The target is archease from Thermoprotei, possibly a single domain of the protein.

Target sequence: MKVKYRFLDHPADAFIEAYGDSLEELLENSALAMFDVMVDVSKVEPKVEREVEAKGFDLENLLYNWLEEWLFYYYSESLVFSRFKVEQIVKRNEEYTVKAKGWGEFFNPEKHEPEVEVKAATYCQMFIGKVNDKWIARFILDI

Starting minibinder: GEEEREELRQRVLRLIEEALEVVEEILERGADEIPGARWNERELYGILYFLKHARRKVQDGEGLEEYREIVRELLEALREQLAAQ

Computed backbone of the complex, before any changes:
């Protein structure tokens, strides 16, 4: 299956359902979906590399913090990303730590076809888990 | 020692929380409504995300002295902007 994510109907915010064959791939596709809310990610060249380390005391907290780490780069450095690689996930006593890299470029409104800004990730209607050997996440982004 | 480091960590966390509150208040009042304000709305979101990042690092005991200095100066400037709005 080639589908990485889809947008669900919501009256005010962006509602995303993302997929992966692994938790790593699910996180990668969730971050990609978030930037696709804001820009046409197909027009973002993977030139500039940044790293994140995200932690969570459960999967929902991990997903929330994961998305917020990338929003940090968006707001602090005006970077948009089109490629992600989760390099490591460690779980110890129910606490997750994710180390990852992302690639993108400085935001260029004339190139990246901006849509809407994501102000924050939320816990509203959030789900993350393994369903029938597939990883699925649903989350709402405050726009 | 460790007690002093923990006290520093707690002080820096309090500074960060206070700065977050001021940024959020400025955003609520409408940062772009004041001509000549030091930061516009987009810049204030940059500060907001910086502060969230700093909070995570300080909670983990990282960068206490560096974040204390940065956040202290930032808080002073944020309060000046809030007072002008």
């Amino acid at each position: 299956m080639k589908v990485k994510y889809r947008f669900l109907d919501h009256p005010a915010d962006a509602f995303i359902e993302a997929y992966g064959d692994s938790l790593e791939e699910l996180l990668e596709n969730s971050a990609l979906a978030m930037f696709d809310v804001m820009v046409d990610v197909s027009k973002v060249e993977p030139k500039v590399e940044r790293e994140v380390e995200a932690k969570g005391f459960d999967l929902e907290n991990l997903l929330y913090n994961w998305l917020e780490e990338w929003l940090f780069y968006y707001y602090s450095e005006s970077l948009v990303f089109s490629r992600f690689k989760v390099e490591q996930i460690v779980k110890r006593n129910e606490e997750y730590t994710v180390k990852a890299k992302g690639w993108g470029e400085f935001f260029n409104p004339e190139k990246h076809e901006p849509e809407v800004e994501v102000k924050a990730a939320t816990y509203c209607q959030m789900f993350i888990g393994k369903v029938n050997d597939k990883w699925i996440a649903r989350f709402i982004l405050d726009i | 020692g460790e007690e002093e480091r923990e006290e520093l960590r707690q002080r820096v966390l309090r500074l960060i929380e206070e700065a977050l509150e001021v940024v959020e208040e400025i955003l609520e009042r409408g940062a772009d409504e004041i001509p000549g304000a030091r930061w516009n709305e987009r810049e204030l979101y940059g500060i907001l995300y910086f502060l969230k990042h700093a909070r995570r690092k300080v909670q983990d005991g990282e960068g206490l002295e560096e974040y204390r200095e940065i956040v202290r100066e930032l808080l002073e400037a944020l309060r000046e902007q809030l007072a002008a709005q």

Nothing was measured in a lab: every structure and every effect on binding here is a model's prediction.

## Y49F

In this model, Y49F left the binder far worse at binding. Its Tyr49 had packed against the target's Glu68, Leu71, Phe72 and Tyr75, hydrogen bonding to Glu68 and the Lys119 backbone. Phenylalanine lacks only the hydroxyl, yet no reliable complex emerged. Perhaps a large ring needs a polar group to sit here.

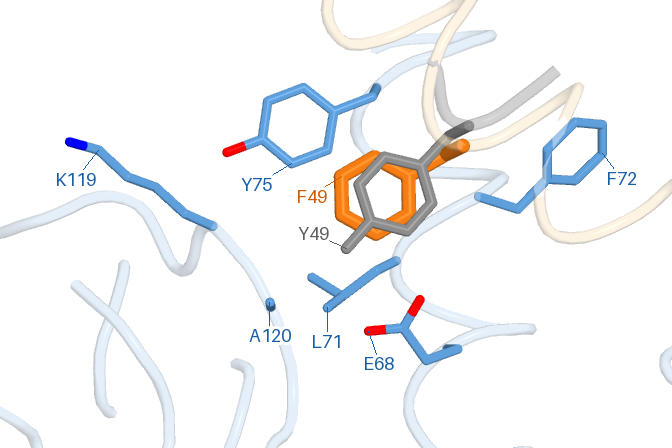
Y49F near target Glu68, Phe72 and Lys119, with the old side chain gray, the new one orange and target residues blue. Each close-up shows one of several predicted models, with close polar atoms joined by dashes; only those that persist from model to model count as bonds in the text.

## V22L/H53R

V22L/H53R was predicted to hurt binding badly, and the model could not settle on a placement. The binder's His53 had rested against target Phe72, while Val22, in the first helix, made no lasting target contact. A long, charged arginine may suit that aromatic surface poorly, though leucine could also have disturbed the fold.

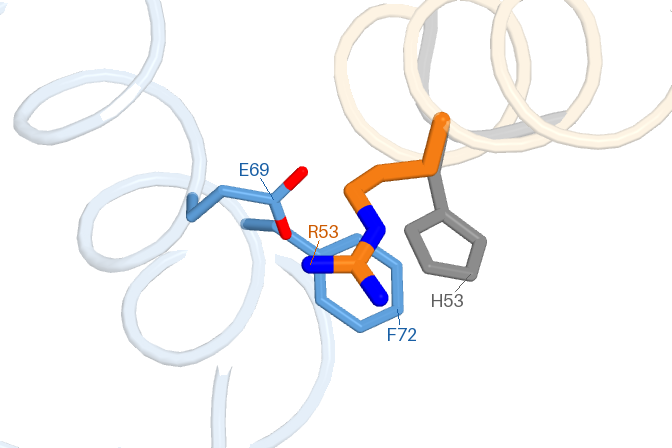
H53R overlaid on the earlier pose, beside target Glu69 and Phe72.

## Y49H

With Y49H, the modelled complex appeared more stable, and this variant became the running best. Histidine kept the hydrogen bonds to the target's Glu68 and Lys119 backbone, and packed against Leu71, Tyr75 and Ala120. The smaller ring may have let the binder's second helix settle closer: Lys52 gained a hydrogen bond to target Tyr64, and Arg56 now lay against Asn65 and Glu68.

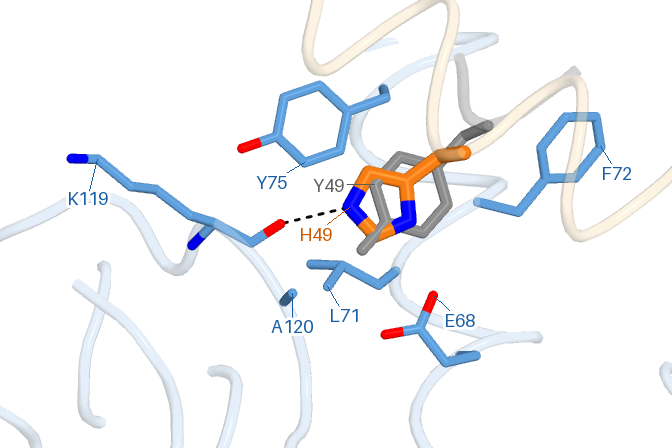
Y49H among target Glu68, Leu71, Tyr75, Lys119 and Ala120.

## K52R/H53R/R56K

Introducing K52R/H53R/R56K sharply lowered predicted binding, leaving no convincing pose. The binder's Lys52 and Arg56 had formed salt bridges with target Glu68 and Glu69. Both positions stayed positive, so side-chain shape may matter, but H53R was present again and could account for the loss.

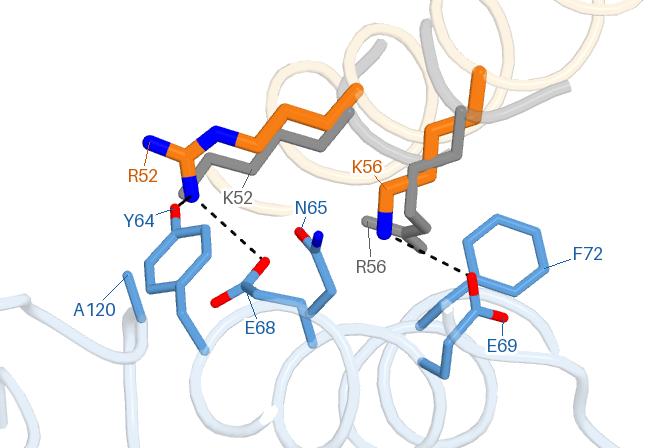
R56K and K52R near target Tyr64, Asn65, Glu68 and Glu69.

## R42I

R42I seemed to weaken binding in the model. The binder's Arg42 had packed against target Tyr75 and formed a salt bridge with Glu117, in a loop. Isoleucine, short and uncharged, kept neither contact, suggesting that this position needs reach and positive charge.

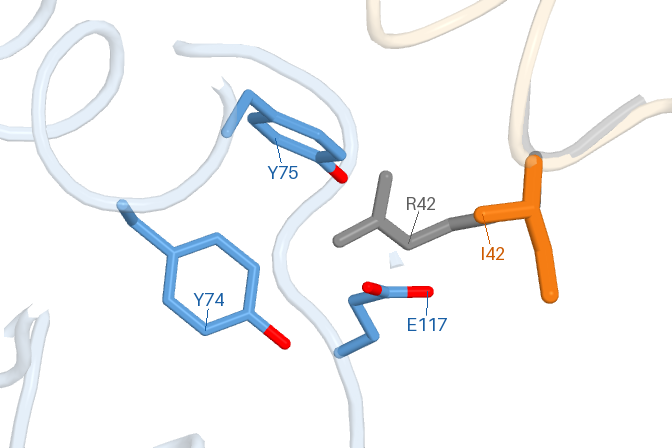
R42I beside target Tyr74, Tyr75 and Glu117.

## I34S/H49V

I34S/H49V improved computed binding and was carried forward. Val49 gave up histidine's hydrogen bonds and packed against the target's Leu71, Phe72 and Tyr75, a hydrophobic patch that should suit it. The binder's Phe50 now touched Phe72 and His53 hydrogen bonded to Glu69, though Tyr45 lost contact with Tyr75. Position 34, in a binder loop, stayed clear of the target, but its share of the gain cannot be separated out.

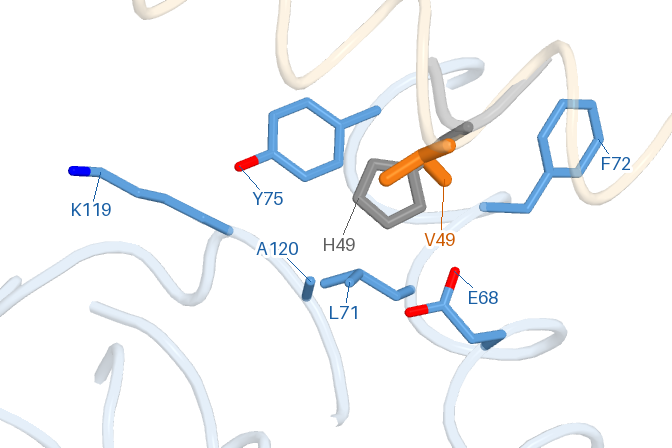
H49V facing target Leu71, Phe72 and Tyr75.

## F50D

F50D was predicted to hurt binding severely, and no dependable pose remained. The binder's Phe50 had packed against target Phe72. Aspartate probably put a negative charge where a nonpolar surface was needed.

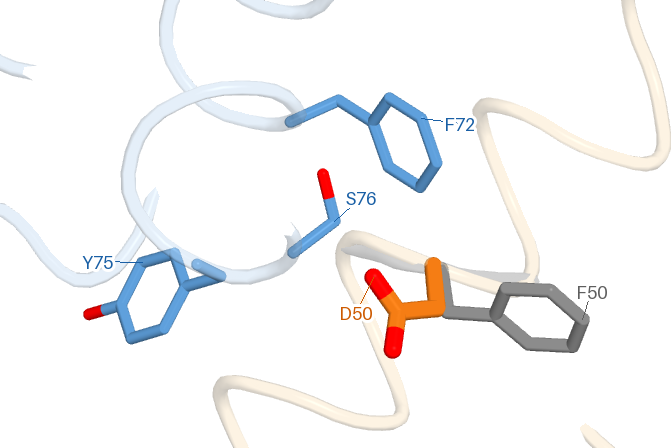
F50D overlaid on the earlier pose, near target Phe72, Tyr75 and Ser76.

## Q10E

Carrying Q10E, the modelled complex appeared about as stable as the running best, and the replacement was not kept. Position 10, in the binder's first helix, had no lasting target contact with either side chain.

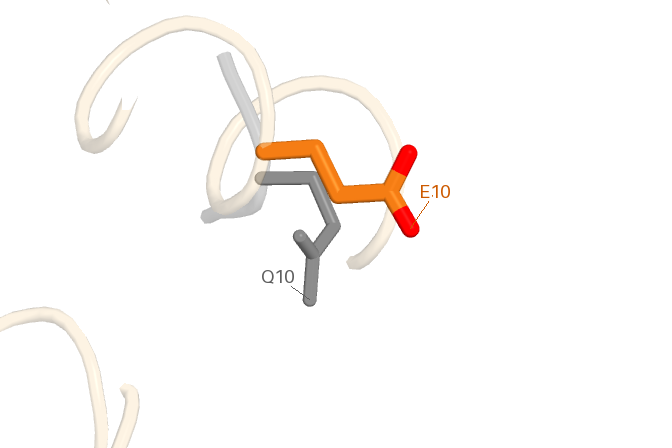
Q10E, with no target residue close enough to draw.

## R42F/V49H

Introducing R42F/V49H lowered predicted binding. The binder's Phe42 packed against target Tyr75 and Glu117 but could not form arginine's salt bridge. His49 recovered its hydrogen bonds to Glu68 and the Lys119 backbone, while His53 lost its bond to Glu69. Either replacement may have been responsible.

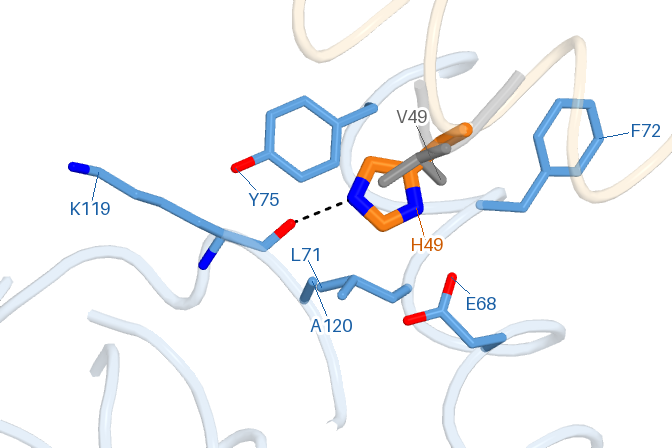
V49H near target Glu68, Leu71, Phe72, Tyr75 and Lys119.

## V49T

V49T also seemed to reduce binding in the model. Threonine touched the same target residues as valine, Leu71, Phe72 and Tyr75, and the binder's Tyr45 even regained contact with Tyr75. Threonine swaps a methyl for a hydroxyl, which made no hydrogen bond to the target and may have been costly to bury.

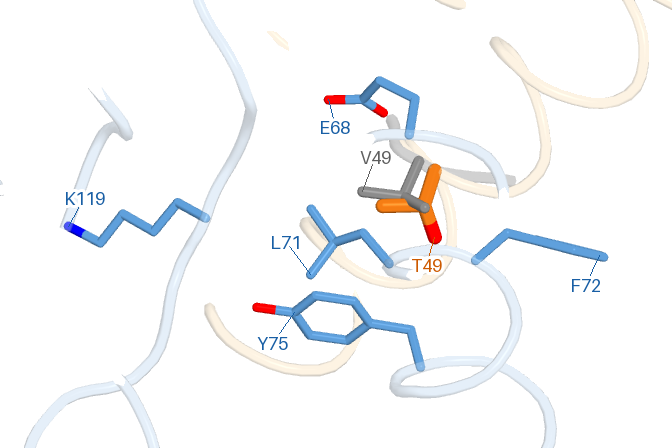
V49T against target Leu71, Phe72 and Tyr75.

## E41Q/R42Y/F50L

In this model, E41Q/R42Y/F50L left the binder worse at binding. Its Tyr42 only grazed target Tyr75 and Glu117, and the salt bridge was gone. Position 41 brushed Lys119 as before, while Leu50 kept the Phe72 contact and added Ser76. Losing arginine is the likeliest cause, given the result for R42I alone.

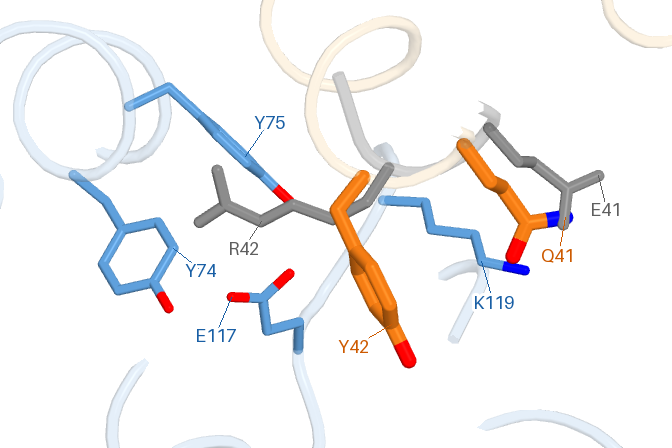
R42Y and E41Q near target Tyr75, Glu117 and Lys119.

## R56Y

R56Y greatly hurt predicted binding. The binder's Arg56 had lain along target Asn65, Glu68 and Glu69, forming a salt bridge with Glu69. Tyrosine still touched Glu69 but reached toward a strand, packing against Ala54 and Lys55 and hydrogen bonding to the backbone of Glu53 and Lys55. These new contacts apparently could not replace a positive charge on the acidic helix.

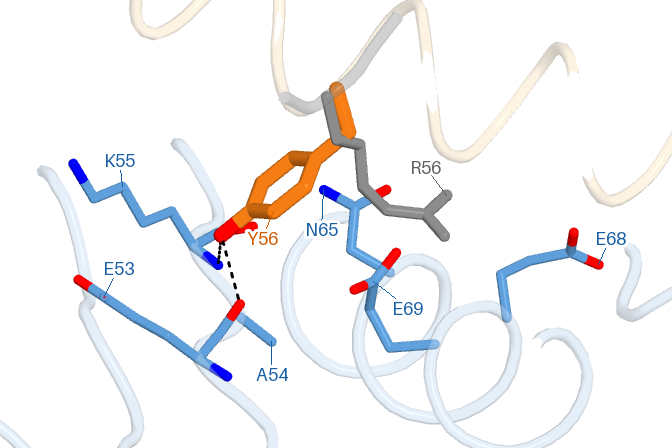
R56Y near target Glu53, Ala54, Lys55 and Glu69.

## E33D/F50V/I70E

With E33D/F50V/I70E, the modelled complex appeared more stable, giving a new running best. The binder's Val50 kept the contact with target Phe72 using a smaller hydrophobic side chain. Positions 33, in a loop, and 70, in the third helix, made no lasting target contact. The contacts do not explain the gain, and no single replacement can be credited.

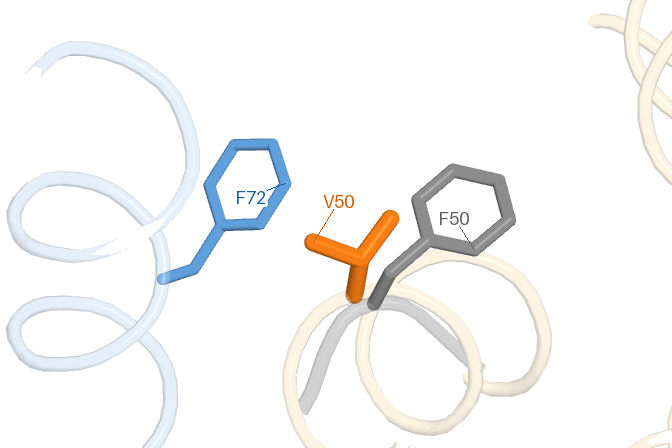
F50V beside target Phe72.

## A31S/A37G

Introducing A31S/A37G left predicted binding essentially unchanged, and the pair was not kept. Both positions lie in a binder loop that did not steadily engage the target at either site, before or after.

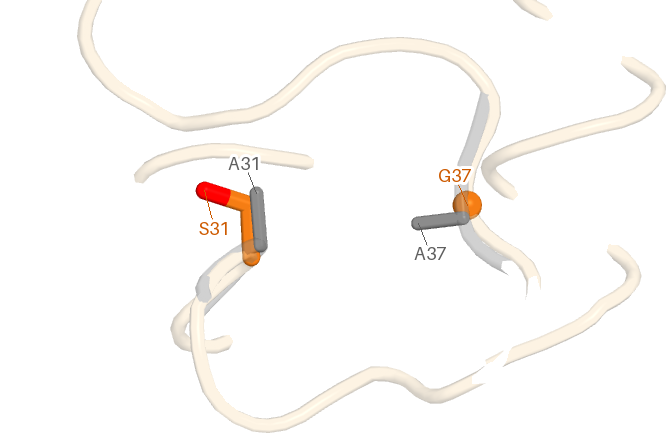
A31S and A37G, with no target residue close enough to draw.

## R42H/K52H

R42H/K52H seemed to weaken binding greatly in the model. The binder's His42 hydrogen bonded to target Glu117 in place of the salt bridge. His52 scarcely reached Glu68, losing lysine's salt bridge there and its hydrogen bond to Tyr64. Binder Asp60 also lost its salt bridge to target Lys55. Histidine, shorter and mostly neutral, is probably a poor stand-in for these long, positive side chains.

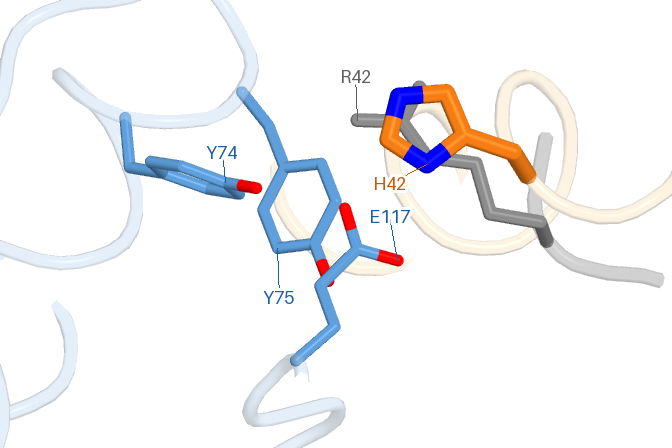
R42H near target Tyr74, Tyr75 and Glu117.

## Y45F/R56S/D60Q

Y45F/R56S/D60Q made the binder far worse at binding in this model. Its Phe45 still packed against target Lys119, but Ser56 fell out of contact, and Gln60 touched Lys55 without a salt bridge. Binder Lys52 also lost its bridge to Glu68. Lys57 picked up Glu69 and the Glu53 backbone, apparently too little to repair the charge network.

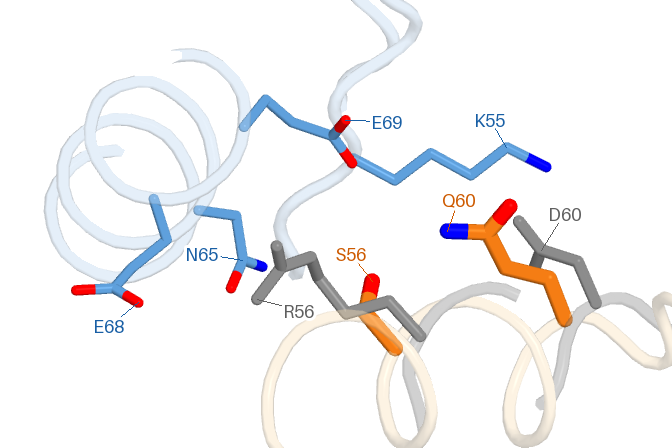
R56S and D60Q near target Lys55, Asn65, Glu68 and Glu69.

## What the predictions favor

The best design was the E33D/F50V/I70E variant, which differed from the start by E33D/I34S/Y49V/F50V/I70E. It was predicted to bind far better than the starting design, with a confidently modelled interface.

Final sequence: GEEEREELRQRVLRLIEEALEVVEEILERGADDSPGARWNERELYGILVVLKHARRKVQDGEGLEEYREEVRELLEALREQLAAQ

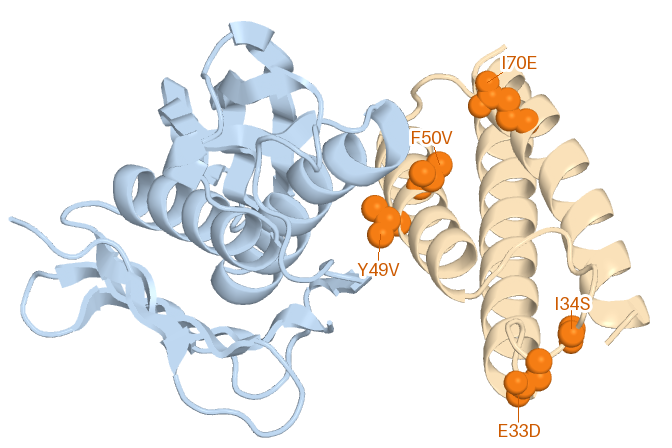
The final complex, with the target pale blue, the binder pale orange and side chains that differ from the start as orange spheres.

The predictions favor a binder helix that covers the target's Leu71, Phe72 and Tyr75 with compact hydrophobic side chains. Valine served at binder positions 49 and 50, although both arrived alongside other replacements. Binder His53 added packing against Phe72 and a hydrogen bond to Glu69, and Tyr45 rested against Lys119.

Around that patch, the model favors complementary charges: binder Arg42 for target Glu117, Lys52 for Glu68, Arg56 for Glu69 and Asp60 for Lys55. The evidence is clearest for the arginines, each of which was replaced alone.

The predictions argue against neutral residues at those charged positions, phenylalanine or threonine at 49, aspartate at 50 and, less certainly, arginine at 53. Extra hydrogen bonds were no guarantee of better predicted binding; matching the target's hydrophobic patch and its charges seemed to matter more.